The starting design was a small helical minibinder, modelled with its second helix lying against an AraC family transcriptional regulator from Gammaproteobacteria and its first and third helices contributing from either side.

Target sequence: MILRTQPRKELPVSRKIVILVFEDAILSSTAAPIDIFSRSNEILHANQMPNGFDVVLLAPTPNTVALGPHSLFNCTLGLNDLPPEPAGHKHTLILIPAYAGHWDDVLEKNRAILPWLKAHYHCGTEIASLCTGSYFLAEAGLLDNQECTSHWASVDDLRTRYPSIKVQPDAVVTDNAGIYTGGGAFSSLNLILYLVEKFCGYQIGIQVAKTFSIHRDHINQAHFAIFNGLSGHGDTLILKAQAFIEDNFASNPSVEDVAEKVNMSKRNFIRRFKQAVNQTPTEYMQRVKIEAAKKSLELSQKNIQTVLNDVGYTDTKTFRDTFKRITGITPQEYRRKYAR

Starting binder: MSEEGRRRVREYKRELRLAVEDLREYVRRGGSNPERLRNNFAEIREFIYPILYYLGNEEAERLAREMDRAVEEGDFERAGEAAERAYEILRRL

All structures and binding effects described here were computed, and none should be taken as an experimental result.

The binder initially bridged two regions of the target. One comprised a proline-rich loop, P83 to P86, and a neighbouring helix running through W116, K118, A119, H122 and C123. The binder's Y12, E46 and F47 rested against the loop, R45, Y49 and P50 met the helix, and Y53 touched both. The other region, V262 to R271, was engaged largely through polar contacts, including salt bridges from the binder's E15, D22, E43 and E46 to the target's R267 or R271. Each round mutated the running best and was compared with it.

Round 1 introduced Y12F+R38N+P50L, which our model estimated to boost binding. In the binder's second helix, P50 had touched only the target's C123, whereas leucine also reached P84, E85 and P86. F12, in the first helix, kept the tyrosine's contact with P86, and position 38 had no lasting contact before or after. The binder's R8 also gained a hydrogen bond to the P84 backbone, while E46 reached C123 and Y53 reached P115. Replacing a proline within a helix restores a backbone hydrogen bond donor, and leucine suits a nonpolar surface, but this round could not assign credit to any one mutation. All three were carried forward.

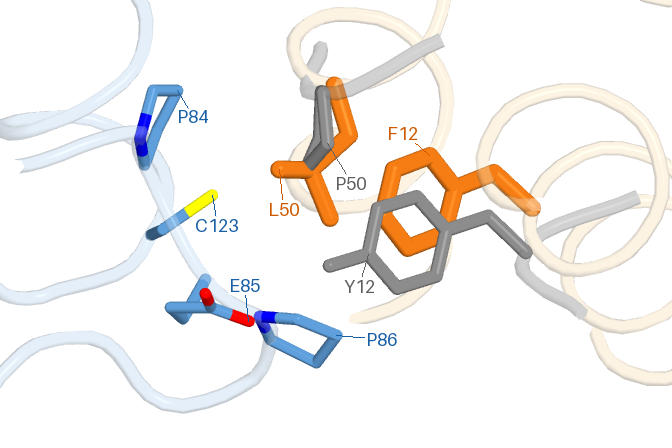
P50L and Y12F beside the target's P84, E85, P86 and C123, with old side chains in gray, new ones in orange and target residues in blue. The close-ups each come from a single predicted structure, whose polar contacts are dashed; the text goes by what most predictions agree on, which may be fewer bonds.

Round 2 tested E35I+F47L+L50F, and the predicted verdict was a large loss. The variant could not be placed reliably on the target, so only the old contacts offered clues. All three positions lay in the binder's second helix: E35 had hydrogen bonded to the target's N263, F47 had leaned on P86 and R271, and L50 had sat between the loop and C123. Isoleucine could not supply that hydrogen bond, leucine offered no flat ring to P86, and phenylalanine may have crowded position 50. Any of these could have contributed.

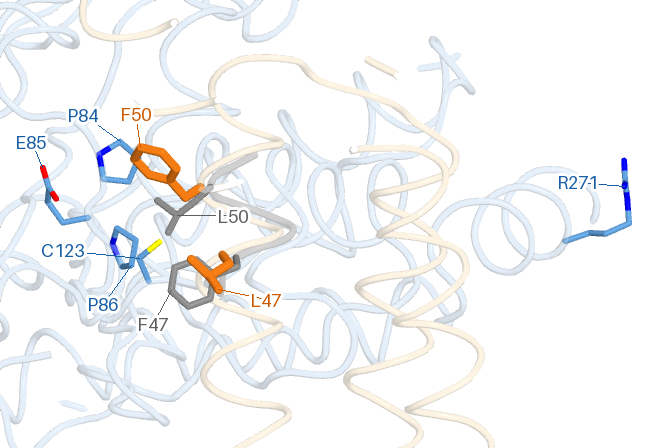
L50F and F47L with the target's P84, E85, P86, C123 and R271.

In round 3, the reversion F12Y seemed not to matter for predicted binding. Either ring lay against the target's P86, although the binder's R8 lost its hydrogen bond to the P84 backbone. The hydroxyl therefore appeared unimportant, and Y12F was unlikely to explain the first round's gain by itself. The running best kept F12.

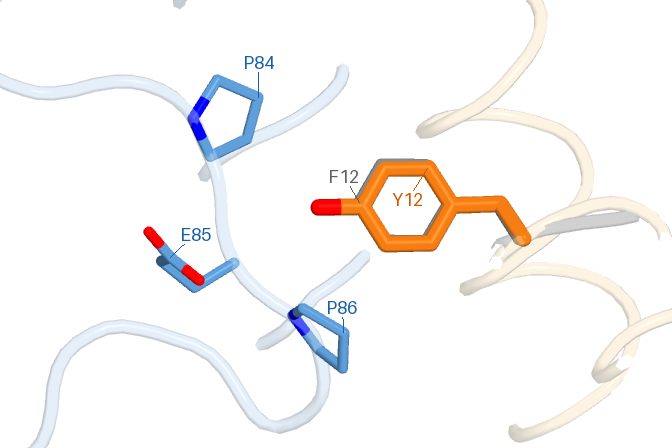
F12Y near the target's P84, E85 and P86.

For round 4, the model estimated that Y49N diminished binding. From the binder's second helix, the tyrosine had spanned the target's K118 and H122, which lie a helical turn apart. Asparagine reached only H122. A broad ring can cover both a histidine and the aliphatic stem of a lysine, and the short amide probably left too much of that surface bare. Y49 stayed.

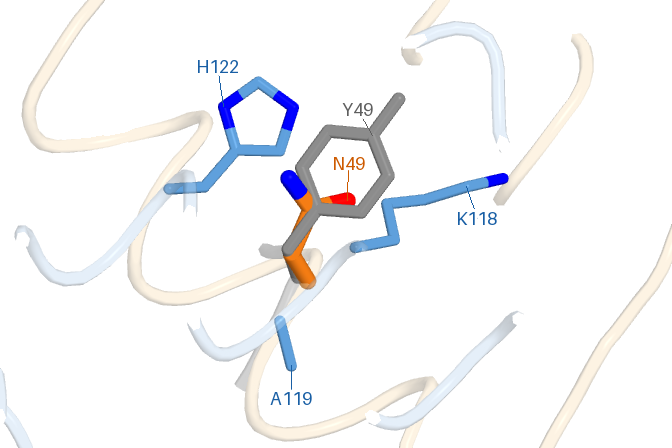
Y49N beside the target's K118, A119 and H122.

Round 5 tried E61A, which came out as a predicted loss. This glutamate in the binder's third helix had formed a salt bridge with the target's K118, and alanine made no persistent contact. The charge pairing seemed useful, particularly as the binder's own R65 placed another positive charge close to that lysine. E61 was retained.

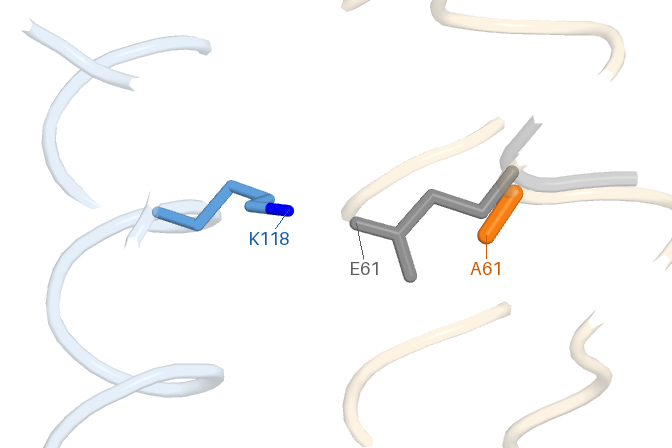
E61A and the target's K118.

E46D, in round 6, appeared to hurt binding in the model. The glutamate, in the binder's second helix, had touched the target's P86 and C123, hydrogen bonded to the A87 backbone and formed a salt bridge with R271. Aspartate preserved the A87 and C123 contacts but lost both P86 and R271. With the charge unchanged and the chain one methylene shorter, inadequate reach was the likely explanation. The mutation was dropped.

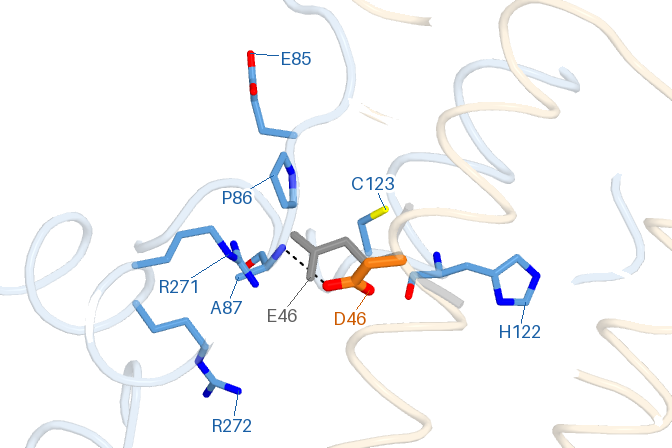
E46D among the target's E85, P86, A87, H122, C123, R271 and R272.

Our model estimated that L50A, in round 7, left binding essentially unchanged. Alanine still touched the target's P86 but gave up P84, E85 and C123. Leucine's wider footprint thus seemed to be worth little. If position 50 had contributed in round 1, removing the proline may have mattered more than adding bulk, since alanine and leucine both suit a helix. The running best kept L50.

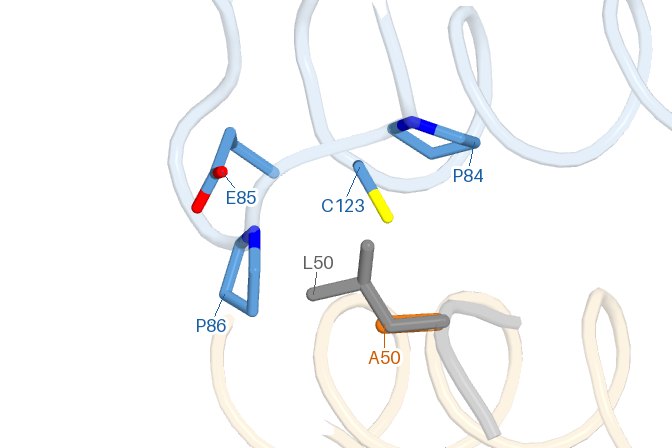
L50A with the target's P84, E85, P86 and C123.

Round 8 combined A19Q+D22Y+E46H, and the computed verdict was a loss. In the binder's first helix, A19 had grazed the target's R267, while D22 had paired with R267 and hydrogen bonded to S265. Neither replacement held a contact. H46 retained only C123, losing P86, A87 and R271. The binder's E15 and L18 also let go of R267, and E35 lost its hydrogen bond to N263, although R45 gained one to the H122 backbone. With changes in both regions, the cost could not be traced to one mutation, and none was kept.

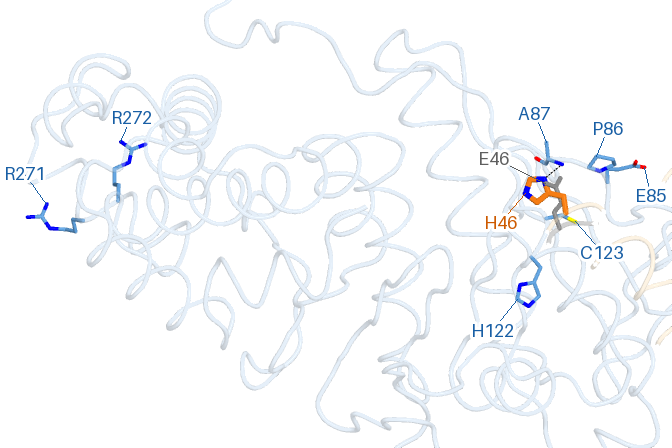
E46H with the target's E85, P86, A87, H122, C123, R271 and R272.

Y53W, in round 9, seemed to hurt predicted binding severely. The tyrosine, further along the binder's second helix, had nestled among the target's P84, P115, W116 and A119. With tryptophan, the model found no convincing arrangement of the complex. Because this was a single mutation, it marked position 53 as sensitive, and I would infer that the larger indole did not fit a recess that accommodated a phenol ring. Y53 remained.

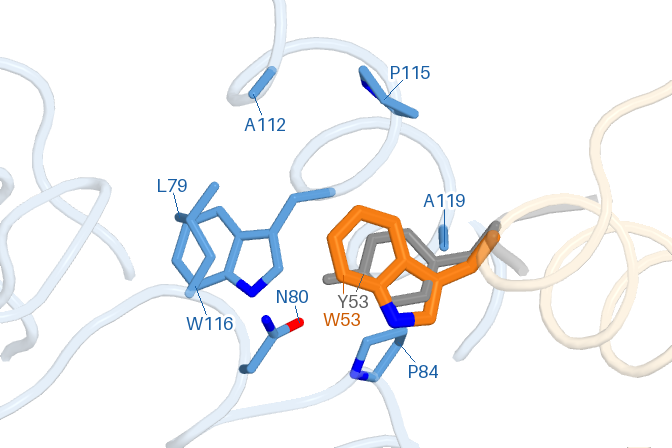
Y53W amid the target's L79, N80, P84, A112, P115, W116 and A119.

In round 10, the model estimated that E4R+F47Y+E61R sharply diminished binding. Again there was no trustworthy bound structure. The binder's E4, early in the first helix, had made no regular contact. F47 had rested against the target's P86 and R271, where tyrosine would have to accommodate an extra hydroxyl. E61R replaced the partner of the target's K118 with a like charge, a plausible liability given round 5, but the effects could not be separated. The variant was set aside.

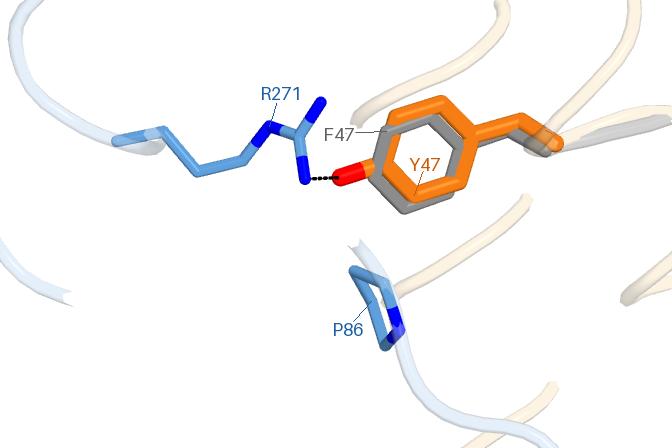
F47Y next to the target's P86 and R271.

Round 11 tested E46K, and the predicted verdict was a large gain. Lysine maintained contact with the target's P86 and C123 and hydrogen bonded to the backbone of P86 instead of A87. The binder's Y53 also acquired a hydrogen bond to N80. Meanwhile the R271 salt bridge disappeared, the binder's E15 and L18 left R267, and D22 no longer nestled against S265.

Those contacts were evidently dispensable here, so losing R271 may not have been the main problem with aspartate. A reading that fitted every residue tried at position 46 was that the long glutamate and lysine chains could lie along P86, whereas aspartate and histidine did not. Lysine added an amine able to donate to a backbone carbonyl, on a loop that also carried the acidic E85. E46K joined the running best.

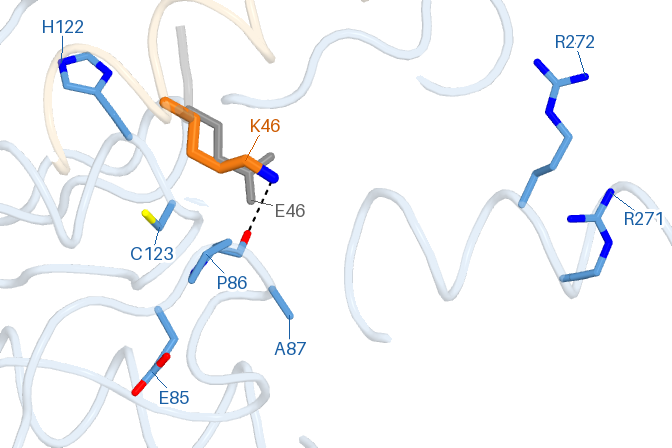
E46K among the target's E85, P86, A87, H122, C123, R271 and R272.

F47H+Y49E+L50A, in round 12, appeared to hurt binding greatly in the model, which could not settle on a dependable pose. Beforehand, the binder's F47 had touched the target's P86, Y49 had covered K118 and H122, and L50 had met P84, P86 and C123. L50A alone had been tolerated in an earlier background, so suspicion fell more on the two polar substitutions, although thinning three neighbouring contacts at once may have compounded the effect. None was carried forward.

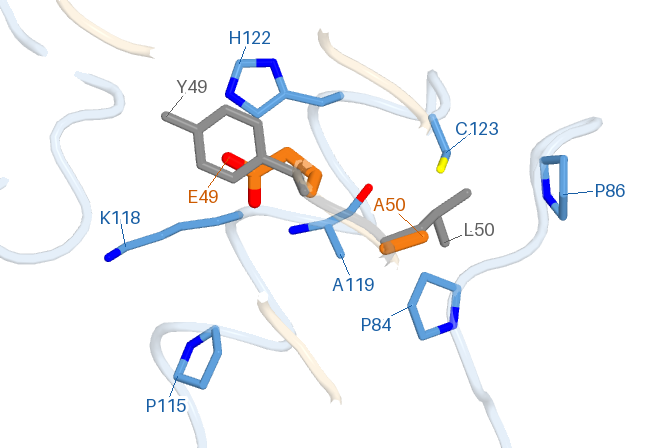
Y49E and L50A, with the variant laid onto the earlier design's pose, near the target's P84, P86, P115, K118, A119, H122 and C123.

For round 13, our model estimated that A42K boosted binding. Neither alanine nor lysine at this position in the binder's second helix made a sustained contact with the target, so the contacts did not explain the gain. An effect on overall charge or on the binder's own helix was possible. The mutation was kept.

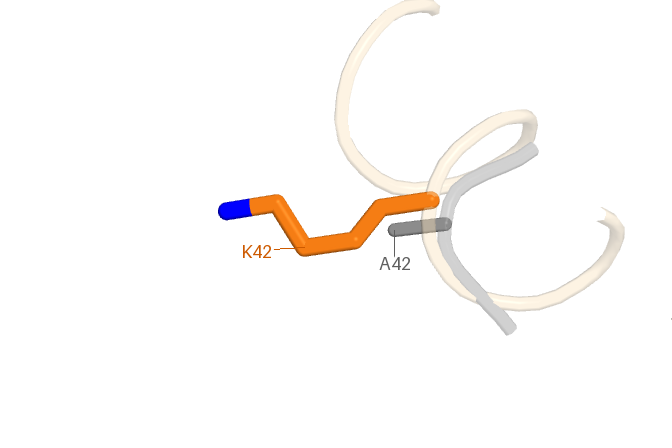
A42K, with no target residue close enough to be drawn.

Round 14 tried R65H, which registered as a predicted loss. The arginine in the binder's third helix had sat near the like charge of the target's K118, but it had also formed a salt bridge with D144. Histidine hydrogen bonded to K118 and lost D144, while the binder's E61 no longer lay as snugly against K118. The long, charged side chain was apparently worth more than relief from the nearby repulsion, and R65 stayed.

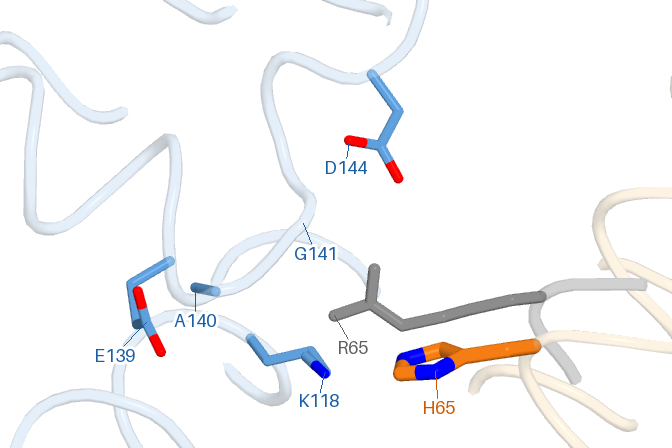
R65H with the target's K118, E139, A140, G141 and D144.

The best design overall was the one from round 13, carrying Y12F+R38N+A42K+E46K+P50L. It was predicted to bind far better than the start, with a confidently modelled interface.

Final binder: MSEEGRRRVREFKRELRLAVEDLREYVRRGGSNPERLNNNFKEIRKFIYLILYYLGNEEAERLAREMDRAVEEGDFERAGEAAERAYEILRRL

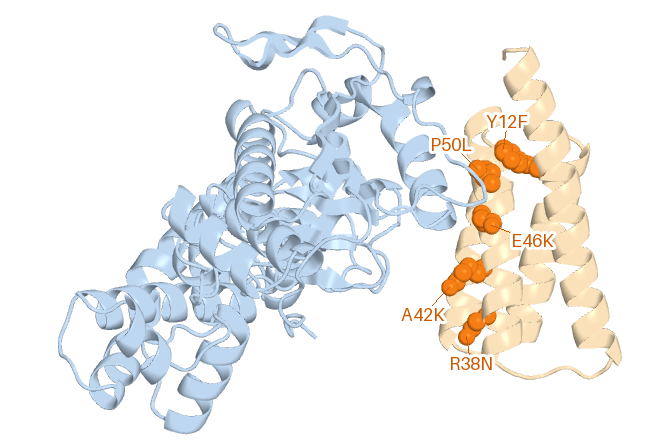
The whole final complex, with the target in pale blue, the binder in pale orange and the side chains that differ from the start as orange spheres.

On this target, the predictions favored a binder concentrated on the P84 to P86 loop and the P115 to C123 helix, and the initial contacts with V262 to R271 were absent from the final interface. The clearest preference was for lysine at binder position 46, reaching the P86 backbone while lying against H122 and C123. Aromatic residues surrounded it: phenylalanine or tyrosine at 12 and phenylalanine at 47 against P86, Y49 across K118 and H122, and Y53 among P84, P115 and W116 with a hydrogen bond to N80. Position 50 accepted leucine or alanine. At the edges, the model favored E61 opposite the target's K118 and R65 opposite D144, along with K42 for reasons that remained unclear. The binder's R8 paired with E85 and its R45 touched H122, though neither was tested by mutation.

The predictions argued against shortening the side chain at 46, losing the ring at 49, enlarging Y53 to tryptophan, or removing the charges at 61 and 65. Replacing F47 also warranted caution, since every variant that did so fared much worse in the model, although each carried other mutations too.